# A minibinder against a C40 family peptidase

A phenylalanine on a loop, with glutamates close by on either side, marks this site on a C40 family peptidase from Bacteroidota. A three-helix minibinder of 63 residues lies across it. All structures and outcomes here are computed predictions, with no affinity measurements behind them.

Target: MPSVICPLSIVPVRKEPSDRSEMVTQWLFGETAEVLERDGAWSRLCFDHDGYEGWVDNKQITRCLTPNVEPDRRVIDQTSLVDLGDRQVLLPYGAVLPFLQDGTILWDGRRVPVNAVTNVLGRNDRAGLIETYIHPFLGAPYLWGGRTPAGVDCSGFTQAIFMLMGIYLRRDAYQQAEEGDPVEFAELAITGDLAFFDNAEGRITHVGIVLRRDHEQPAEIVHASGHVRIDTLDQQGIFNNQEQRYTHTLRLLRRVA

Starting binder: MTREEELLQQIYDLYARFRGEEEAARFVGRQRARGLSAEELEAVLKQNHRSFGEYEERQRARR

Backbone model:
């Protein structure tokens, strides 16, 4: 049960222990995990923030000797670096700053200077925070397995926004659909509700974040489909404003704490 | 009446039963303004039947 920490900017997490295998998610600087098993040059990890499992190259893993018990402080700019002594690391949006205190992090037993803008914890203005946190993602390309403004998939996008508010969603859309309180109709949804969409077989295939700015108008949805975009949401589903057609069929809505 | 108008009326009637006349008028008005084809409106009606039917099932399960 060794604890490990991500020592690099963005590390791909693989379905199988191979560089040729599907990237199923990403592991961001400062995020921690437990080692479940090893297979040669690879380790199967269980990530502490969402319980997701996947394979990471051992060259991209560092032992974590001091587990953090405080809520994560996460980077919300895209231009910050940290100098670890042996290398500089570009801090991605959503990176964790371990034991952040007085402009320093604790890394390998040492205090290291860092200058980054971080998320706001403990605020109850969920709608305002969502509006702030989605902005860097607008126009981000769809990337299967992605969790940053450089590229996201649908559930990686929702996960990325909610983790900044201290809410740790499961990694895949169908898993996210299993949690939270039901919202019965699209007309009842408010900013921060999650909307889920299915295929012809009824399987959840897509998720987005509801934006409710005016009760007299249909809700909007911010979601990763081709790129992160805002479209109209109603009881039928997502109406793509640019293409002027429905693109996703509404299956259910959830309100998470 | 065209096929499109017939489908819009069916959608209205179903939607109004579950959401009231004001919400039904808003929903149907958007579908009409969007100029959906009869095939697209059939899909909307089918989806409304599914979603409202599932709502009814959840309400029964709560009792």
């Amino acid at each position: 049960m060794p604890s490990v920490i991500c020592p690099l900017s963005i590390v791909p997490v693989r379905k199988e222990p191979s560089d040729r295998s599907e990237m199923v998610t990403q592991w961001l600087f400062g995020e921690t995990a437990e080692v479940l098993e090893r297979d040669g040059a690879w380790s199967r990890l269980c990530f502490d923030h969402d319980g997701y499992e996947g394979w990471v190259d051992n060259k991209q893993i560092t032992r974590c000797l001091t587990p953090n018990v405080e809520p994560d402080r996460r980077v919300i700019d895209q231009t910050s670096l940290v100098d670890l002594g042996d290398r500089q690391v570009l801090l991605p949006y959503g990176a964790v700053l371990p034991f952040l205190q007085d402009g320093t992090i604790l890394w390998d037993g040492r205090r290291v200077p860092v200058n980054a803008v971080t998320n706001v914890l403990g605020r109850n203005d969920r709608a305002g925070l969502i509006e702030t946190y989605i902005h860097p993602f607008l126009g981000a390309p769809y990337l299967w397995g992605g969790r940053t403004p450089a590229g996201v998939d649908c559930s990686g996008f929702t996960q990325a926004i909610f983790m900044l508010m201290g809410i740790y969603l499961r990694r895949d859309a169908y898993q996210q659909a299993e949690e939270g309180d039901p919202v019965e109709f699209a007309e009842l949804a408010i900013t921060g509700d999650l909307a889920f969409f299915d295929n012809a077989e009824g399987r959840i295939t897509h998720v987005g974040i509801v934006l409710r700015r005016d009760h007299e108008q249909p809700a909007e949805i911010v979601h990763a489909s081709g790129h992160v975009r805002i479209d109209t949401l109603d009881q039928q589903g997502i109406f793509n404003n640019q293409e002027q057609r429905y693109t996703h069929t509404l299956r259910l809505l959830r309100r998470v704490a | 009446m065209t096929r499109e108008e017939e489908l819009l009326q069916q959608i209205y009637d179903l939607y109004a039963r579950f959401r009231g006349e004001e919400e039904a008028a808003r929903f149907v008005g958007r579908q009409r303004a969007r100029g959906l084809s009869a095939e697209e409106l059939e899909a909307v009606l089918k989806q409304n039947h599914r979603s409202f039917g599932e709502y009814e099932e959840r309400q029964r399960a709560r009792r």

That phenylalanine is the target's Phe185. Every target residue discussed is numbered above 180; lower numbers and all mutations belong to the binder. Each variant is built on and compared with the reference, the best design so far.

## Around target Gln235, Glu187 and Phe185

Q: What does S51T/R60K, in helix 3, do to the starting design?

A: It is predicted to bind better and becomes the reference. Ser51 only grazes target Gln235, whereas threonine, a methyl group larger, rests against it. Binder Arg30 also gains a salt bridge to Asp234. Position 60 makes no lasting contact either way, so Thr51 is the likelier contributor, though it is not tested alone.

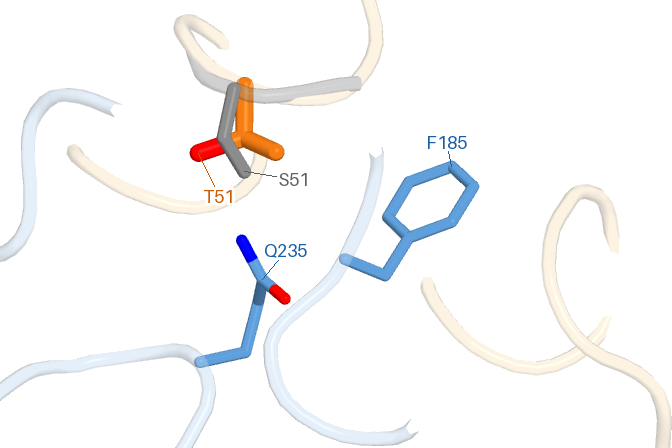
S51T beside Phe185 and Gln235, with the old side chain gray, the new one orange and target residues blue. The close-ups each come from a single predicted structure, whose polar contacts are dashed; some don't hold up in repeat predictions, and the text doesn't count them.

Q: How does Y15H/E23R, spanning helices 1 and 2, fare?

A: It scores far below the reference, with no reliable placement on the target. Tyr15 ordinarily hydrogen-bonds to Glu187 and touches Gln235, and histidine may be too short for that. Replacing Glu23 removes a like charge near Glu187, but any benefit is hidden in the pair.

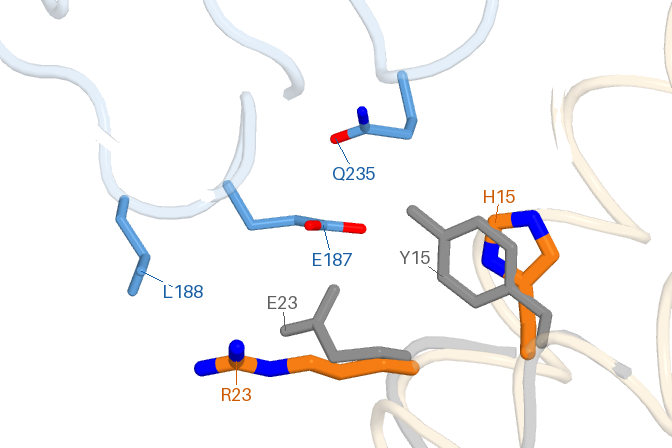
Y15H/E23R overlaid on the reference pose, near target Glu187, Leu188 and Gln235.

Q: What follows from F52I in helix 3?

A: The variant is predicted to bind worse. Phe52 leans on target Phe185, while isoleucine makes no stable contact, suggesting that the ring's reach matters. Binder Phe18 meets Phe185 instead, and the Arg30 salt bridge disappears.

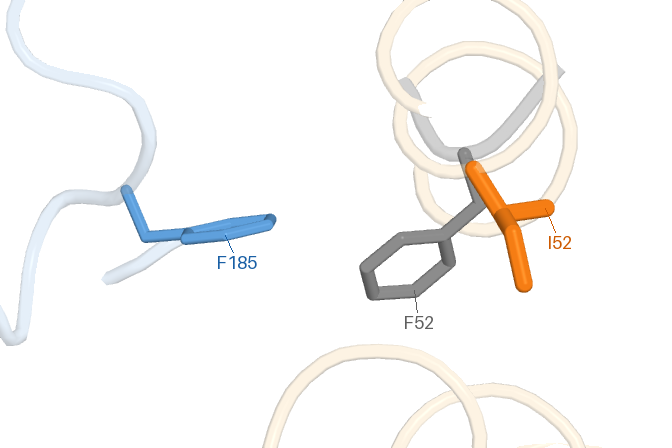
F52I beside target Phe185.

Q: What about R30K/Y55L, in helices 2 and 3?

A: This pair is expected to reduce affinity sharply, and its pose is uncertain. In the reference, Arg30 meets target Pro218 and Asp234, and Tyr55 covers Glu184 and Phe185. Losing either arginine's forked tip or tyrosine's broad face could be responsible.

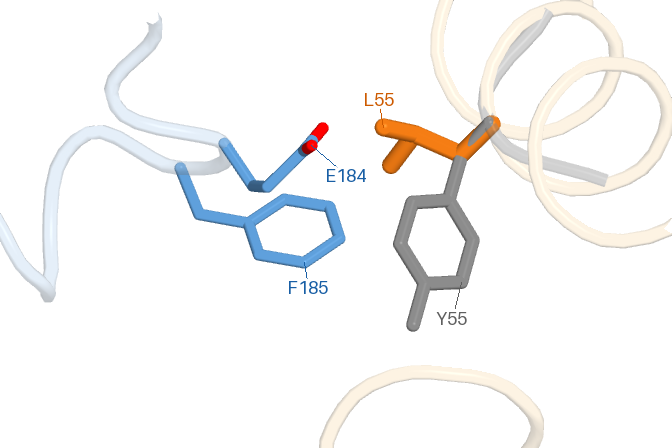
Y55L overlaid on the reference pose, with target Glu184 and Phe185.

## Target Asp234 and the charges facing helix 3

Q: Where does F27H/R50Y, in helices 2 and 3, land?

A: It comes out far behind in the prediction, without a dependable pose. A smaller, polar ring replaces Phe27, which lies against target Asp234 and Gln236. Tyrosine also lacks the charge for Arg50's salt bridge to Asp198. The effects cannot be separated here.

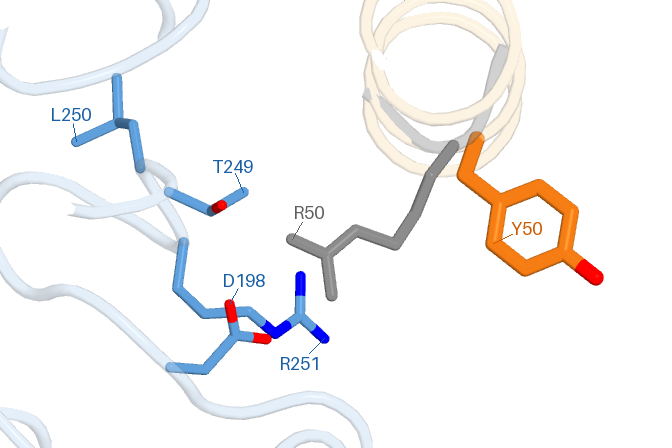
R50Y overlaid on the reference pose, with target Asp198, Thr249, Leu250 and Arg251.

Q: What does F27T do alone?

A: It is predicted to be very harmful. Threonine leaves Asp234 and Gln236 and merely brushes Glu187. The Arg30 salt bridge goes too, and Thr51 trades its packing against Gln235 for a hydrogen bond. A small side chain probably leaves this space underfilled.

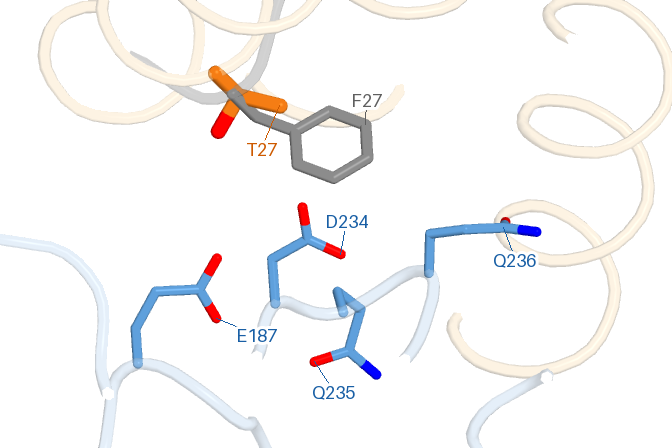
F27T with target Glu187, Asp234, Gln235 and Gln236.

Q: How does E54K/R58S, in helix 3, compare?

A: It scores far below the reference and cannot be placed reliably. Glu54 normally pairs with target Arg251, and Arg58 with Glu184. Reversing one charge and removing the other plausibly spoils this complementarity.

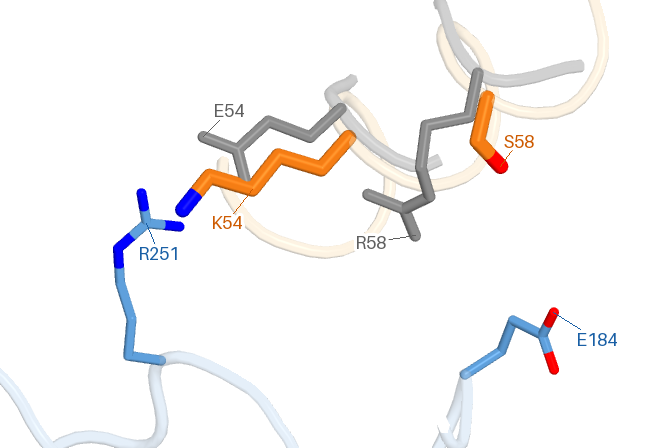
E54K/R58S with target Glu184 and Arg251.

## The target loops carrying Gln235, Gln236 and Leu250

Q: What is the effect of V44I/Q47N in helix 3?

A: The pair is expected to enhance affinity, and both mutations carry forward. The larger Ile44 keeps Gln236 and reaches Tyr246 in this model. Asn47 stays against Thr249 but gives up Gln236 and a hydrogen bond to the Leu250 backbone, while Thr51 loosens from Gln235. Added nonpolar contact may outweigh these losses, but neither mutation is isolated.

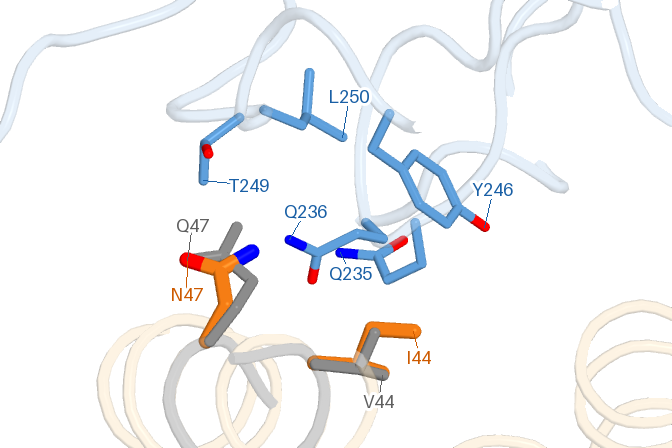
V44I/Q47N among target Gln235, Gln236, Tyr246, Thr249 and Leu250.

Q: And T51Q, further along that helix?

A: It comes out ahead in the prediction and becomes the reference. Where threonine only skims the surface, glutamine hydrogen-bonds to the backbones of Gln235 and Leu250 and to the Gln235 side chain. Its longer reach and an amide that both donates and accepts seem to suit this gap. Binder Asn47 also bonds to the Leu250 backbone, and Phe27 now touches Gln235.

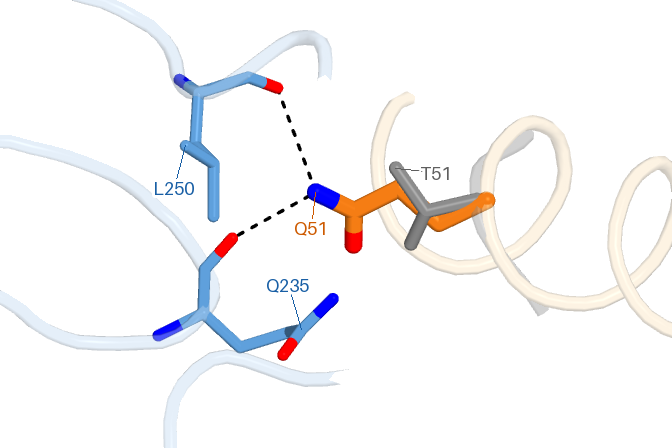
T51Q with target Gln235 and Leu250.

Q: What happens with F27L in helix 2?

A: The variant is predicted to bind much worse. Leucine keeps Asp234 but loses Gln235 and Gln236. Nearby, Arg30 loses its salt bridge and Gln31 leaves Tyr246. Hydrophobicity alone apparently cannot replace the phenyl ring.

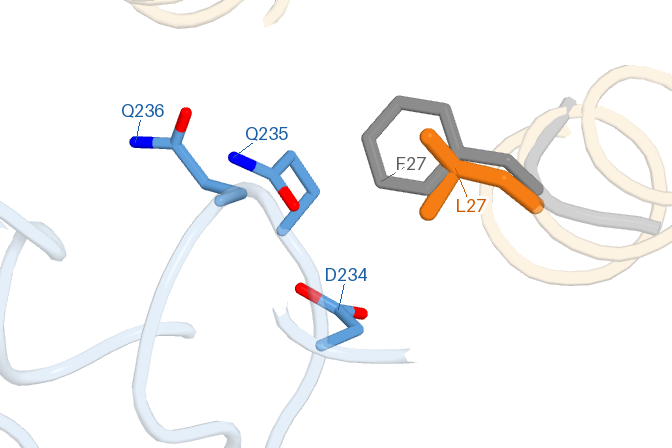
F27L with target Asp234, Gln235 and Gln236.

## Around target Tyr246, Asp198 and Glu187

Q: How does R34K/R58Y, in helices 2 and 3, perform?

A: It scores far below the reference. Lys34 preserves arginine's contacts with Asp234, Phe239 and Tyr246, while Tyr58 exchanges the Glu184 salt bridge for contact with Pro182. Arg30's bridge also breaks. Lost charge pairing is a plausible cause, although either mutation could contribute.

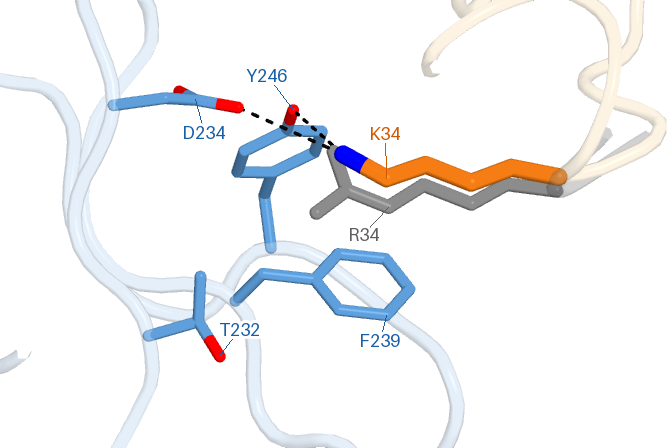
R34K with target Thr232, Asp234, Phe239 and Tyr246.

Q: What does the helix 3 charge reversal R50E do?

A: A large drop in affinity is expected, and no trustworthy pose emerges. Arg50 pairs with target Asp198 despite sitting near Arg251. Glutamate might suit Arg251 but would presumably repel Asp198, which appears to matter more.

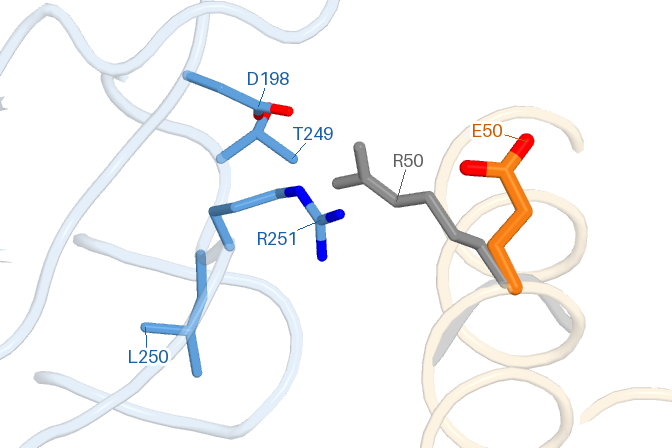
R50E overlaid on the reference pose, with target Asp198, Thr249, Leu250 and Arg251.

Q: What comes of R19L/Q31L in helices 1 and 2?

A: Together they are predicted to be strongly harmful. The leucines still touch Phe185 and Tyr246, respectively, but cannot reproduce Arg19's salt bridge to Glu187 or Gln31's hydrogen bond to Tyr246. Binder Tyr15 also releases Glu187. Packing seems insufficient without the polar links.

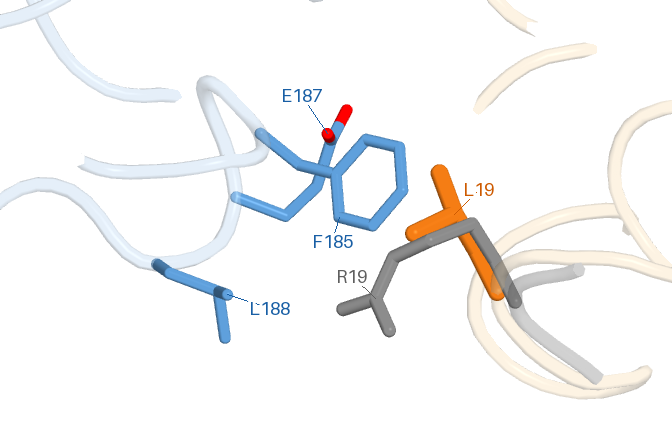
R19L with target Phe185, Glu187 and Leu188.

## Beside target Gln236

Q: What does I44L change in helix 3?

A: The variant comes out far behind in the prediction. Both isomers touch Gln236, but Asn47 loses its hydrogen bond to the Leu250 backbone. Different branching may shift the helix, though the contacts hardly explain so large an effect.

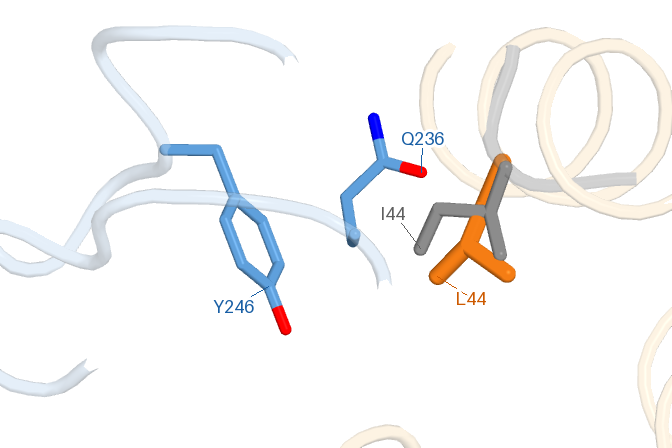
I44L with target Gln236 and Tyr246.

Q: How does R30L/N47Q, in helices 2 and 3, fare?

A: It is predicted to bind worse. Leu30 retains Pro218 but cannot form the Asp234 salt bridge. Gln47 keeps the bond to the Leu250 backbone and lies against Thr249 and Gln236, no longer hydrogen-bonding to the latter. Binder Gln51 loses its own bond to Leu250. Either mutation could account for the decline.

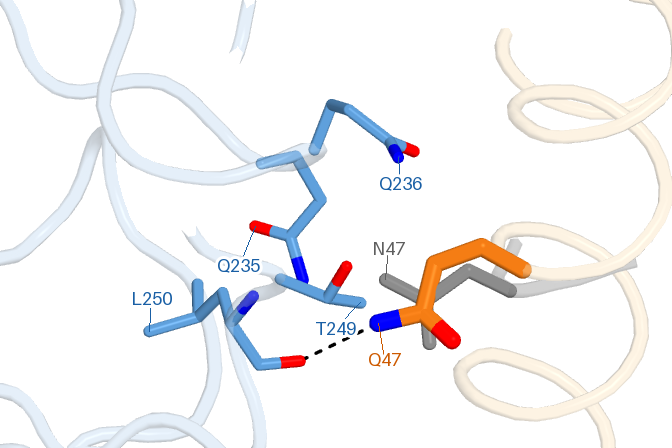
N47Q with target Gln235, Gln236, Thr249 and Leu250.

## The whole interface

The best design carries V44I/Q47N/S51Q/R60K and is predicted to bind far better than the start.

Final binder: MTREEELLQQIYDLYARFRGEEEAARFVGRQRARGLSAEELEAILKNNHRQFGEYEERQKARR

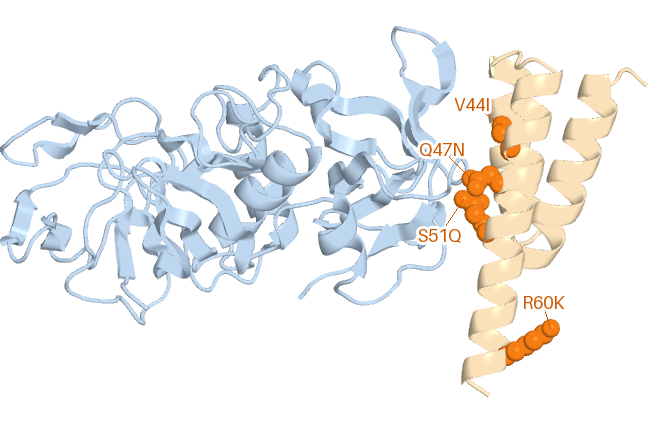
The final complex, with the target pale blue, the binder pale orange and side chains that differ from the start as orange spheres.

The predictions favor glutamine at binder position 51, linking the target's Gln235 and Leu250 backbones, with Ile44 and Asn47 alongside. They also favor phenylalanine at 27, across Asp234 to Gln236, and at 52, against Phe185, as well as arginine at 50, facing Asp198.

Paired mutations give less direct support for the surrounding network: Tyr15 and Arg19 at target Glu187, Arg30 and Arg34 at Asp234, Gln31 at Tyr246, Glu54 at Arg251, Tyr55 at Phe185, and Arg58 at Glu184.

The predictions disfavor shrinking the aromatic side chains, removing or reversing paired charges, and replacing polar partners with leucine. Even exchanging isoleucine for leucine at 44 is predicted to be costly, so shape appears to matter alongside chemistry.